Nanobody Side Chains at the Surface of Excinuclease ABC Subunit C

Target, excinuclease ABC subunit C (possibly one domain of it): MPIQKKWSDFTKYRVSQEDDYYGVYELANSNGDILYIGEGRVRSRLLSHFPQGSDPTPGVSYYRVEYTYSKDRSVSRQNALLAEYKRRHGKLPKYNQKSRS

Starting nanobody, numbered sequentially along the chain like the target: QVQLVESGGGSVQAGGSLRLSCAASGKTFILEEMGWFRQAPGKEREGVAALITFDGDTYYADSVKGRFTVSLDNAKNTVYLQMNSLKPEDTALYYCAASKLFMYNDLDERYFKYWGQGTQVTVSA

Predicted structure:
Amino acid sequence: MPIQKKWSDFTKYRVSQEDDYYGVYELANSNGDILYIGEGRVRSRLLSHFPQGSDPTPGVSYYRVEYTYSKDRSVSRQNALLAEYKRRHGKLPKYNQKSRS
Amino acid sequence: QVQLVESGGGSVQAGGSLRLSCAASGKTFILEEMGWFRQAPGKEREGVAALITFDGDTYYADSVKGRFTVSLDNAKNTVYLQMNSLKPEDTALYYCAASKLFMYNDLDERYFKYWGQGTQVTVSA
């Protein structure tokens, strides 16, 4: 199942209000298409996806979060989200596909 | 894609009841919010009621609270609008609408990307 939480605007203001516990998150474009499914310390990981961050991700308009409070559960939950996405859509989200760089 | 088909519209006298149905087909698993909008002649379209598909939470415009009930049959991918105690000002073309995004409780049509054709409800005095 996808994350069953409301979507939030992907802004530094909103992201700065998140906790920095372990969890999973989804990033979506303005049409609601999921672009990336990630895991880690949520606030730190979300901040990294802004253009000036260490892992910039173009085209993101919305995000949502599910806290797991454990690295192991975050990794397992991310794998489940990715598997479900691939089963439904026939491929991984755009930015979960491997880079050639 | 998603297709929405409304039914159940008609004419009724004030104080009466109608039940609208909206069947969703296609990639319905992407829908997170479903609801109803209406447009009276010469007026802007307005939100009536909506629900969140994964937990069943509902929202209503103030003008219909206590009289209208929105519900979802997940097995049939069908959303209903039960309209009780109908008033002449409820006369409008009623649209089923759906969104891939659960945002916040505001019945804002800008977030609803999928729309039905509309079904007419006419309430006579």

All structures and changes in binding described here come from computation, and none has been checked by experiment.

What does F102W, in the nanobody's CDR3, do to binding?

Prediction: The mutant comes out far ahead. F102 lies against target K6 and forms a backbone-to-backbone hydrogen bond with target W7. Tryptophan keeps both and also reaches target K5, while binder F54 gains contact with target P2. The larger ring probably covers more of the hydrocarbon portions of the lysine side chains. This mutant becomes the parent sequence, the design that later replacements build on and are compared with.

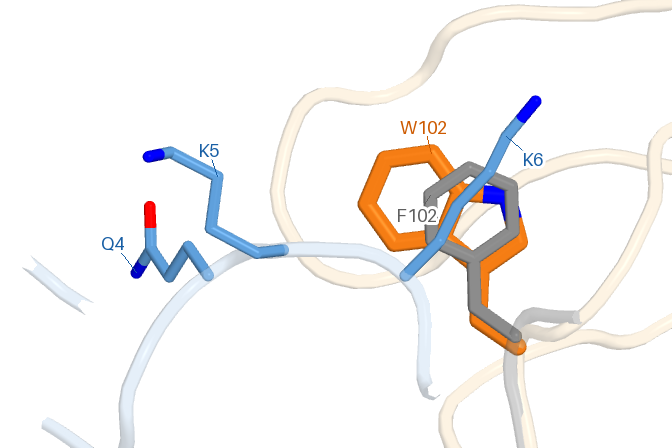
F102W beside target Q4, K5 and K6, with the old side chain in gray, the new one in orange and target residues in blue. Only one of the repeated predictions is pictured each time, with dashes for its possible hydrogen bonds; the text goes by what most predictions agree on, which may be fewer bonds.

How does F29Y+M103G, spanning CDR1 and CDR3, compare with the parent sequence?

Prediction: Computed binding goes down sharply. In the parent, F29 rests on the target's helical R88 and H89, and M103 on target W7 and Y62. The mutant has no reliably modelled complex, so its contacts are unknown. Glycine removes a hydrophobic side chain and loosens the backbone, but either replacement could be responsible.

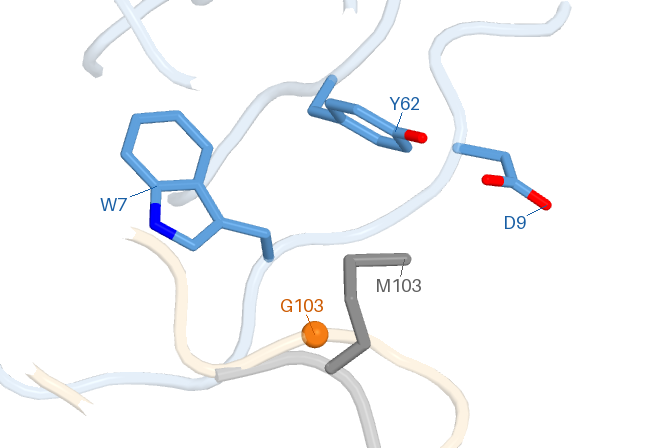
M103G with target W7, D9 and Y62.

What happens with K100Y+L101Y, at adjacent CDR3 positions?

Prediction: The pair is predicted to be severely damaging. K100 forms a salt bridge with target D33, hydrogen-bonds to the backbone of target N31 and touches target G32. L101 nestles among target W7, G32 and Y62. With the tyrosines, no dependable binding arrangement emerges. Lost charge and added bulk are both plausible causes.

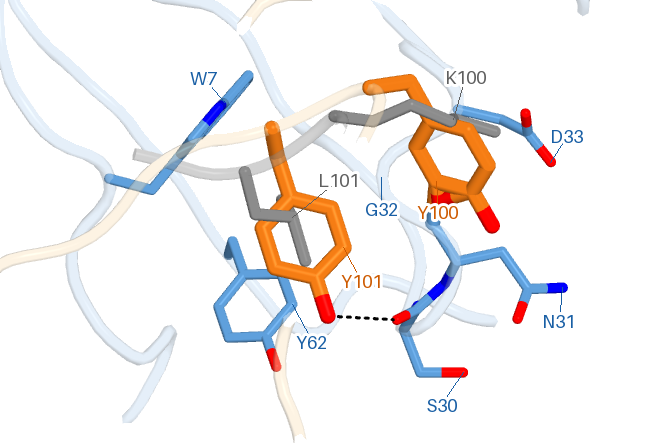
K100Y+L101Y with target W7, S30, N31, G32, D33 and Y62.

And L101I on its own?

Prediction: This replacement is predicted to be neutral. Isoleucine meets the same target W7, G32 and Y62 as leucine, and binder M103 picks up a contact with target S8. The site appears to accept either branching pattern in an aliphatic side chain of this size. The parent sequence keeps L101.

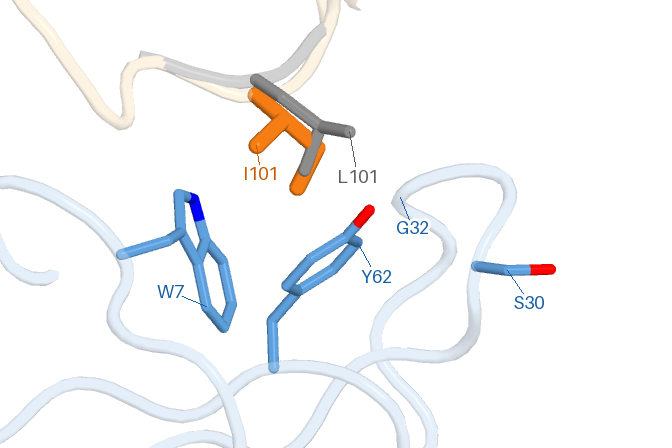
L101I with target W7, S30, G32 and Y62.

How does the nanobody fare with F29Y+M103T?

Prediction: It is a much poorer predicted binder. Y29 preserves the contacts with target R88 and H89 and adds a hydrogen bond to the R88 backbone. T103, however, only grazes target K6 and W7, where methionine lay against W7 and Y62. That points toward the shorter, more polar threonine as the problem, although neither replacement is tested alone.

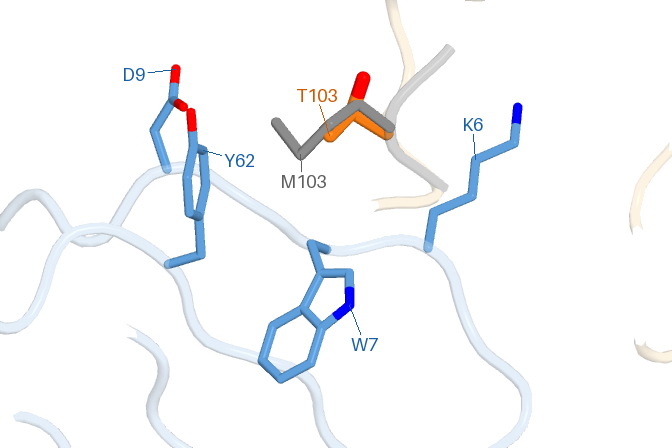
M103T with target K6, W7, D9 and Y62.

What is the effect of F29G in CDR1?

Prediction: The mutant comes out behind. Glycine cannot replace the ring's contacts with target R88 and H89. Binder I30 now touches target P2 and R88, and binder F54 reaches target M1, but binder K100 loses its hold on target N31 and G32. The ring may therefore help position the nanobody as well as supply contact surface.

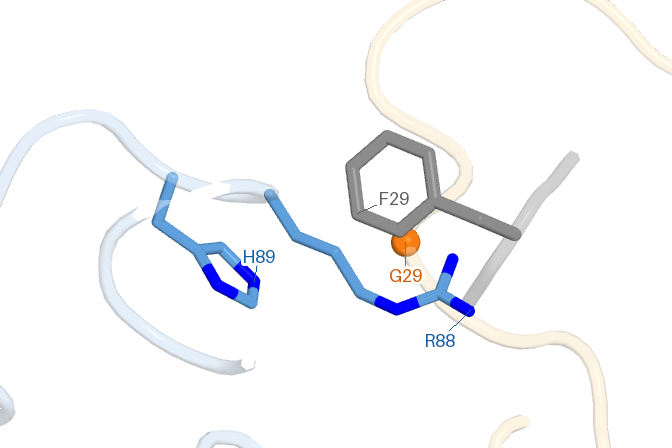
F29G with target R88 and H89.

What about E32Q, also in CDR1?

Prediction: It is predicted to be strongly deleterious. E32 hydrogen-bonds to target W7 and forms a salt bridge with R64 on a target strand. With glutamine, the nanobody cannot be placed on the target with confidence. Since glutamine has nearly the same shape but is neutral, the negative charge is probably what matters.

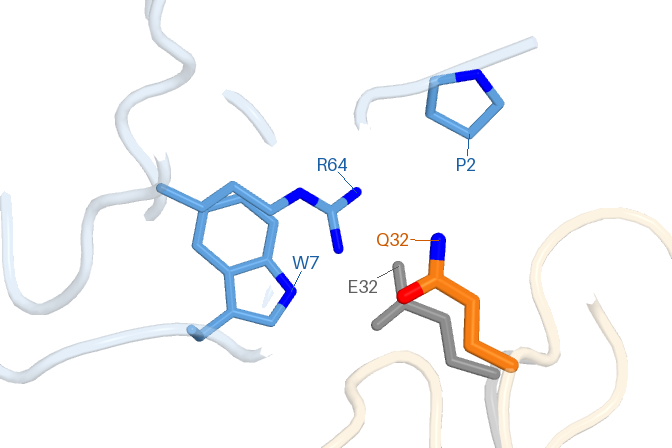
E32Q with target P2, W7 and R64, the mutant being superimposed on the parent's pose.

How does K100Y behave as a single replacement?

Prediction: Computed binding falls steeply, and the modelled complex is unreliable. Tyrosine cannot reproduce the lysine's salt bridge to target D33, and its ring may fit poorly beside target N31 and G32. This replacement would be enough to account for the earlier K100Y+L101Y result, which therefore says little about position 101.

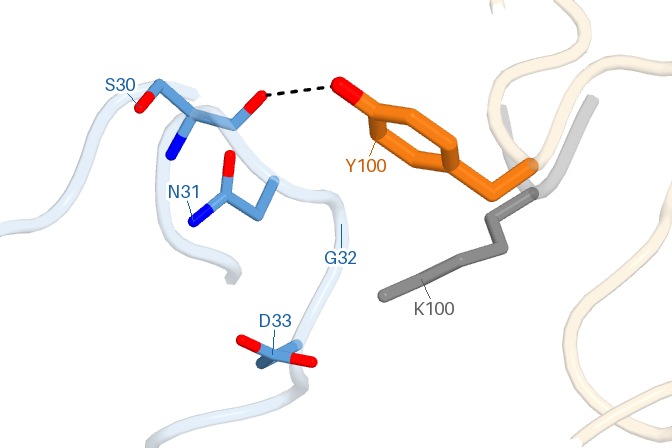
K100Y with target S30, N31, G32 and D33.

What does a smaller side chain, K100T, do at the same position?

Prediction: This mutant also comes out far behind. Threonine retains a hydrogen bond to the backbone of target N31 but loses the contact with G32 and the salt bridge to D33. Taken with tyrosine, this suggests that hydrogen-bonding ability is insufficient and that the site needs lysine's reach and positive charge.

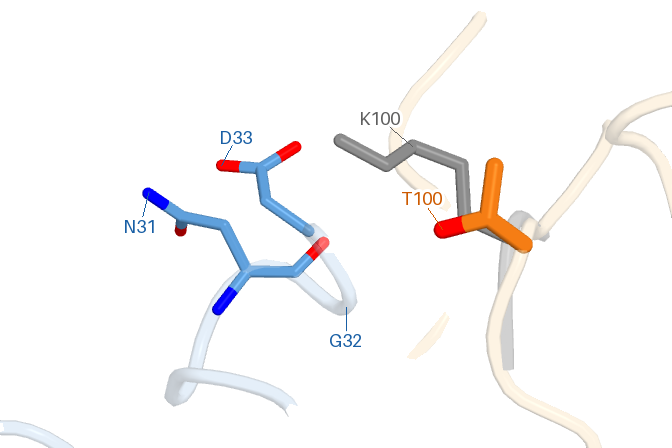
K100T with target N31, G32 and D33.

Where does F29D+K100R stand?

Prediction: The combination is predicted to be highly damaging, with no trustworthy model of the complex. Aspartate removes the ring that lay on target R88 and H89. Arginine keeps the positive charge near target D33 but carries it on a broader group. Because removing F29 is already unfavorable, arginine cannot be judged separately.

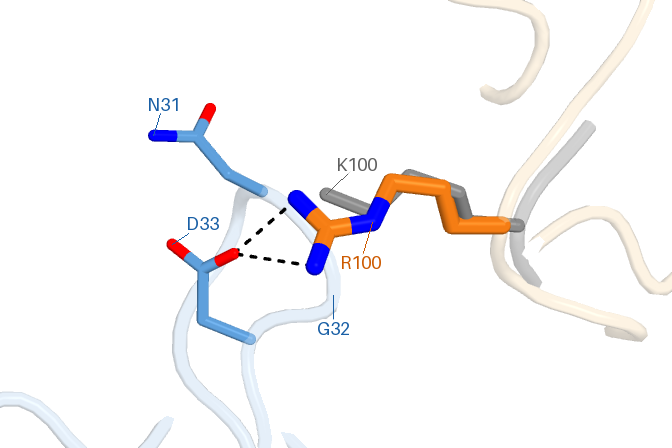
K100R with target N31, G32 and D33.

What follows from Y104D+K113Q, both in CDR3?

Prediction: Computed binding goes up. Y104 only brushes target D9, whereas D104 forms a salt bridge with target K6. K113 has no lasting target contact, and Q113 lightly touches target N31. The new charge pair is an appealing explanation, though the replacements arrive together and neither can take sole credit. Both enter the parent sequence.

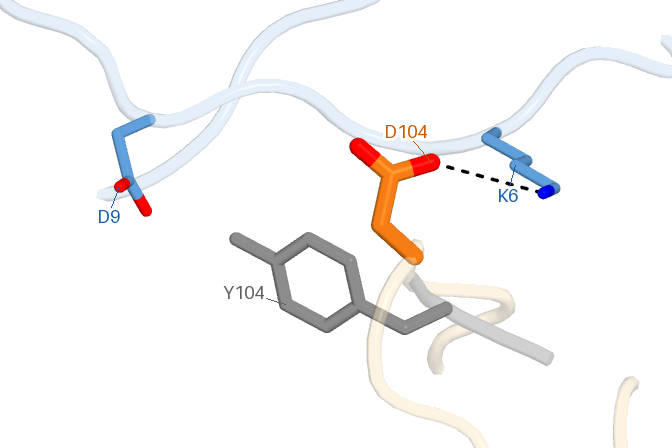
Y104D with target K6 and D9.

How does D55G, in CDR2, affect the nanobody?

Prediction: The mutant is a poorer predicted binder. Neither aspartate nor glycine makes steady contact with the target here, but the neighboring binder F54 loses its contact with target P2. Glycine may make the loop more flexible and so hold that ring less firmly.

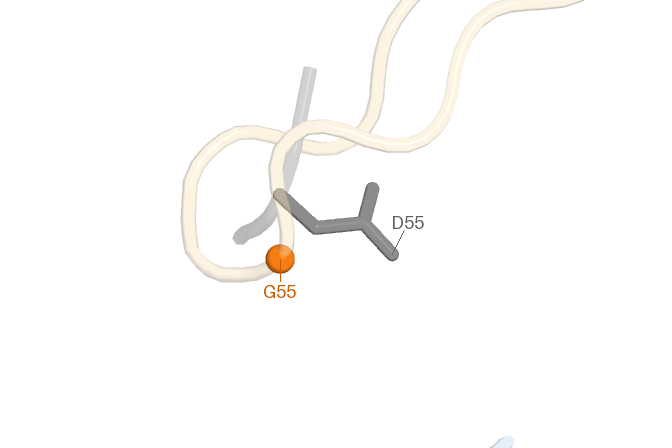
D55G, with no target residue near enough to be drawn.

What does L31I do in CDR1?

Prediction: It is predicted to be deleterious. Neither side chain engages the target steadily, yet binder F29 loses target R88 and H89, while binder I30 moves against target P2 and R88. Isoleucine branches closer to the backbone and may reshape the loop. As with F29G, the I30 contacts do not appear to compensate.

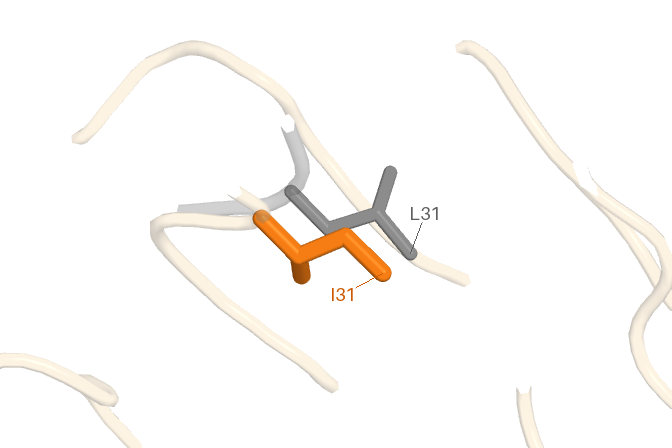
L31I, with no target residue close enough to show.

What comes of D106P in CDR3?

Prediction: The replacement is predicted to be beneficial and joins the parent sequence. Position 106 has no steady target contact before or after, so the contacts do not explain the gain. One possibility is that proline, which restricts the backbone, stabilizes a loop shape suited to the target.

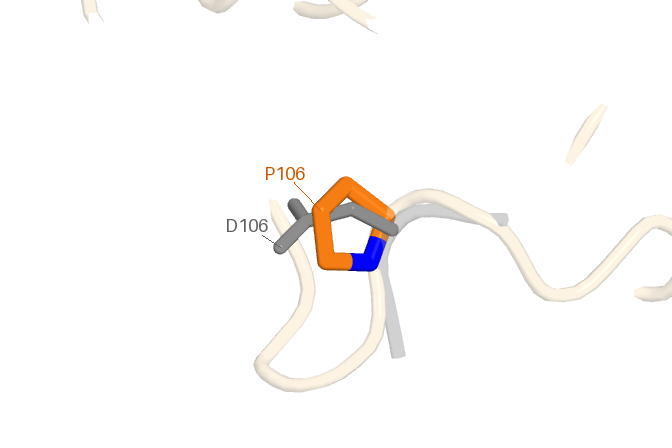
D106P, with no target residue within drawing range.

How does D104F+P106D compare?

Prediction: This mutant comes out behind. F104 only skims target K6, where aspartate formed a salt bridge, and binder W102 loses a contact with target Q4. D106, like proline, stays clear of the target. Reversing the favorable D106P could itself explain the decline, so the value of the salt bridge is not isolated.

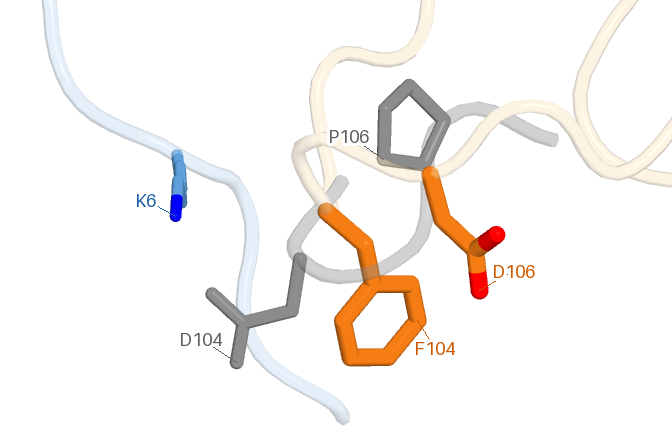
D104F+P106D with target K6.

What is the result of L101F?

Prediction: Computed binding drops a long way, and no convincing complex is found. Leucine and isoleucine both fit among target W7, G32 and Y62, so hydrophobicity alone seems insufficient. The rigid phenyl ring is probably too large or too flat for that space.

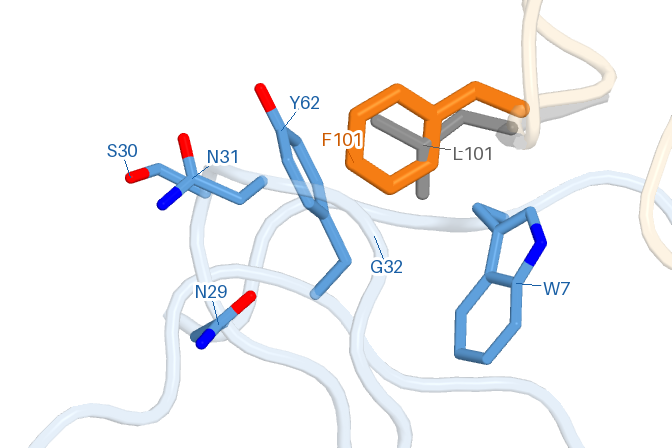
L101F with target W7, N29, S30, N31, G32 and Y62.

What happens with Y111F in CDR3?

Prediction: It is predicted to be tolerated, with essentially no change. Y111 leans on target Y62, while phenylalanine makes only glancing contact. The hydroxyl group and the closer fit seem to contribute little. Y111 stays in the parent sequence.

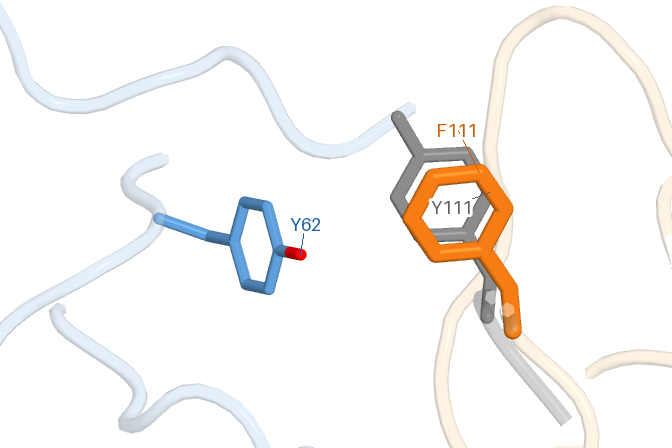
Y111F with target Y62.

How does E32D+K100R, which preserves both charges, perform?

Prediction: It is a far poorer predicted binder, and its position on the target is uncertain. In the parent, E32 bonds with target W7 and R64, and K100 with target N31 and D33. Aspartate is shorter than glutamate and arginine bulkier than lysine, so geometry probably matters along with charge at one or both sites.

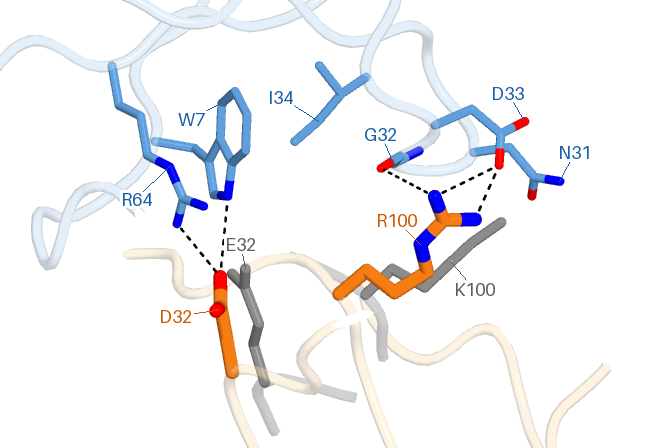
E32D+K100R with target W7, N31, G32, D33, I34 and R64.

The best design overall carries F102W+Y104D+D106P+K113Q. It comes out far ahead of the starting nanobody in the prediction, with a confidently modelled interface.

Final sequence: QVQLVESGGGSVQAGGSLRLSCAASGKTFILEEMGWFRQAPGKEREGVAALITFDGDTYYADSVKGRFTVSLDNAKNTVYLQMNSLKPEDTALYYCAASKLWMDNPLDERYFQYWGQGTQVTVSA

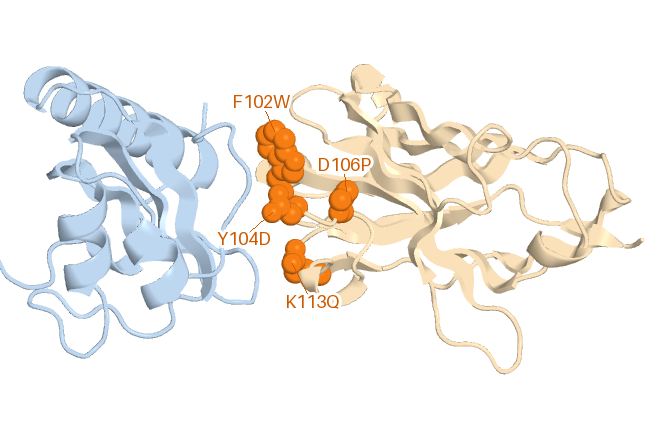
The whole final complex, with the target in pale blue, the binder in pale orange and side chains that differ from the start as orange spheres.

For this target, the predictions favor a binder with complementary charges: E32 facing target R64 and W7, and K100 facing target D33 and N31. Between them, they favor leucine or isoleucine at binder position 101 against target W7, G32 and Y62, and tryptophan at 102 along target Q4 to K6, with its backbone bonded to W7. F29 on target R88 and H89 is worth keeping, as probably are M103 on target W7 and Y62 and F54 on target P2 and Q4. Binder D104, opposite target K6, and Q113, beside target N31, are favored as a pair, while position 111 accepts tyrosine or phenylalanine.

The predictions argue against neutralizing binder position 32 or 100, placing an aromatic ring at 101, or stripping the side chain from 29. Shortening 103 and swapping in like charges at 32 and 100 also look risky, though these are tested only in combination. Residues without steady target contact matter too: the predictions favor L31, D55 and P106 in the binder, perhaps because they shape the loops that present the contacting side chains.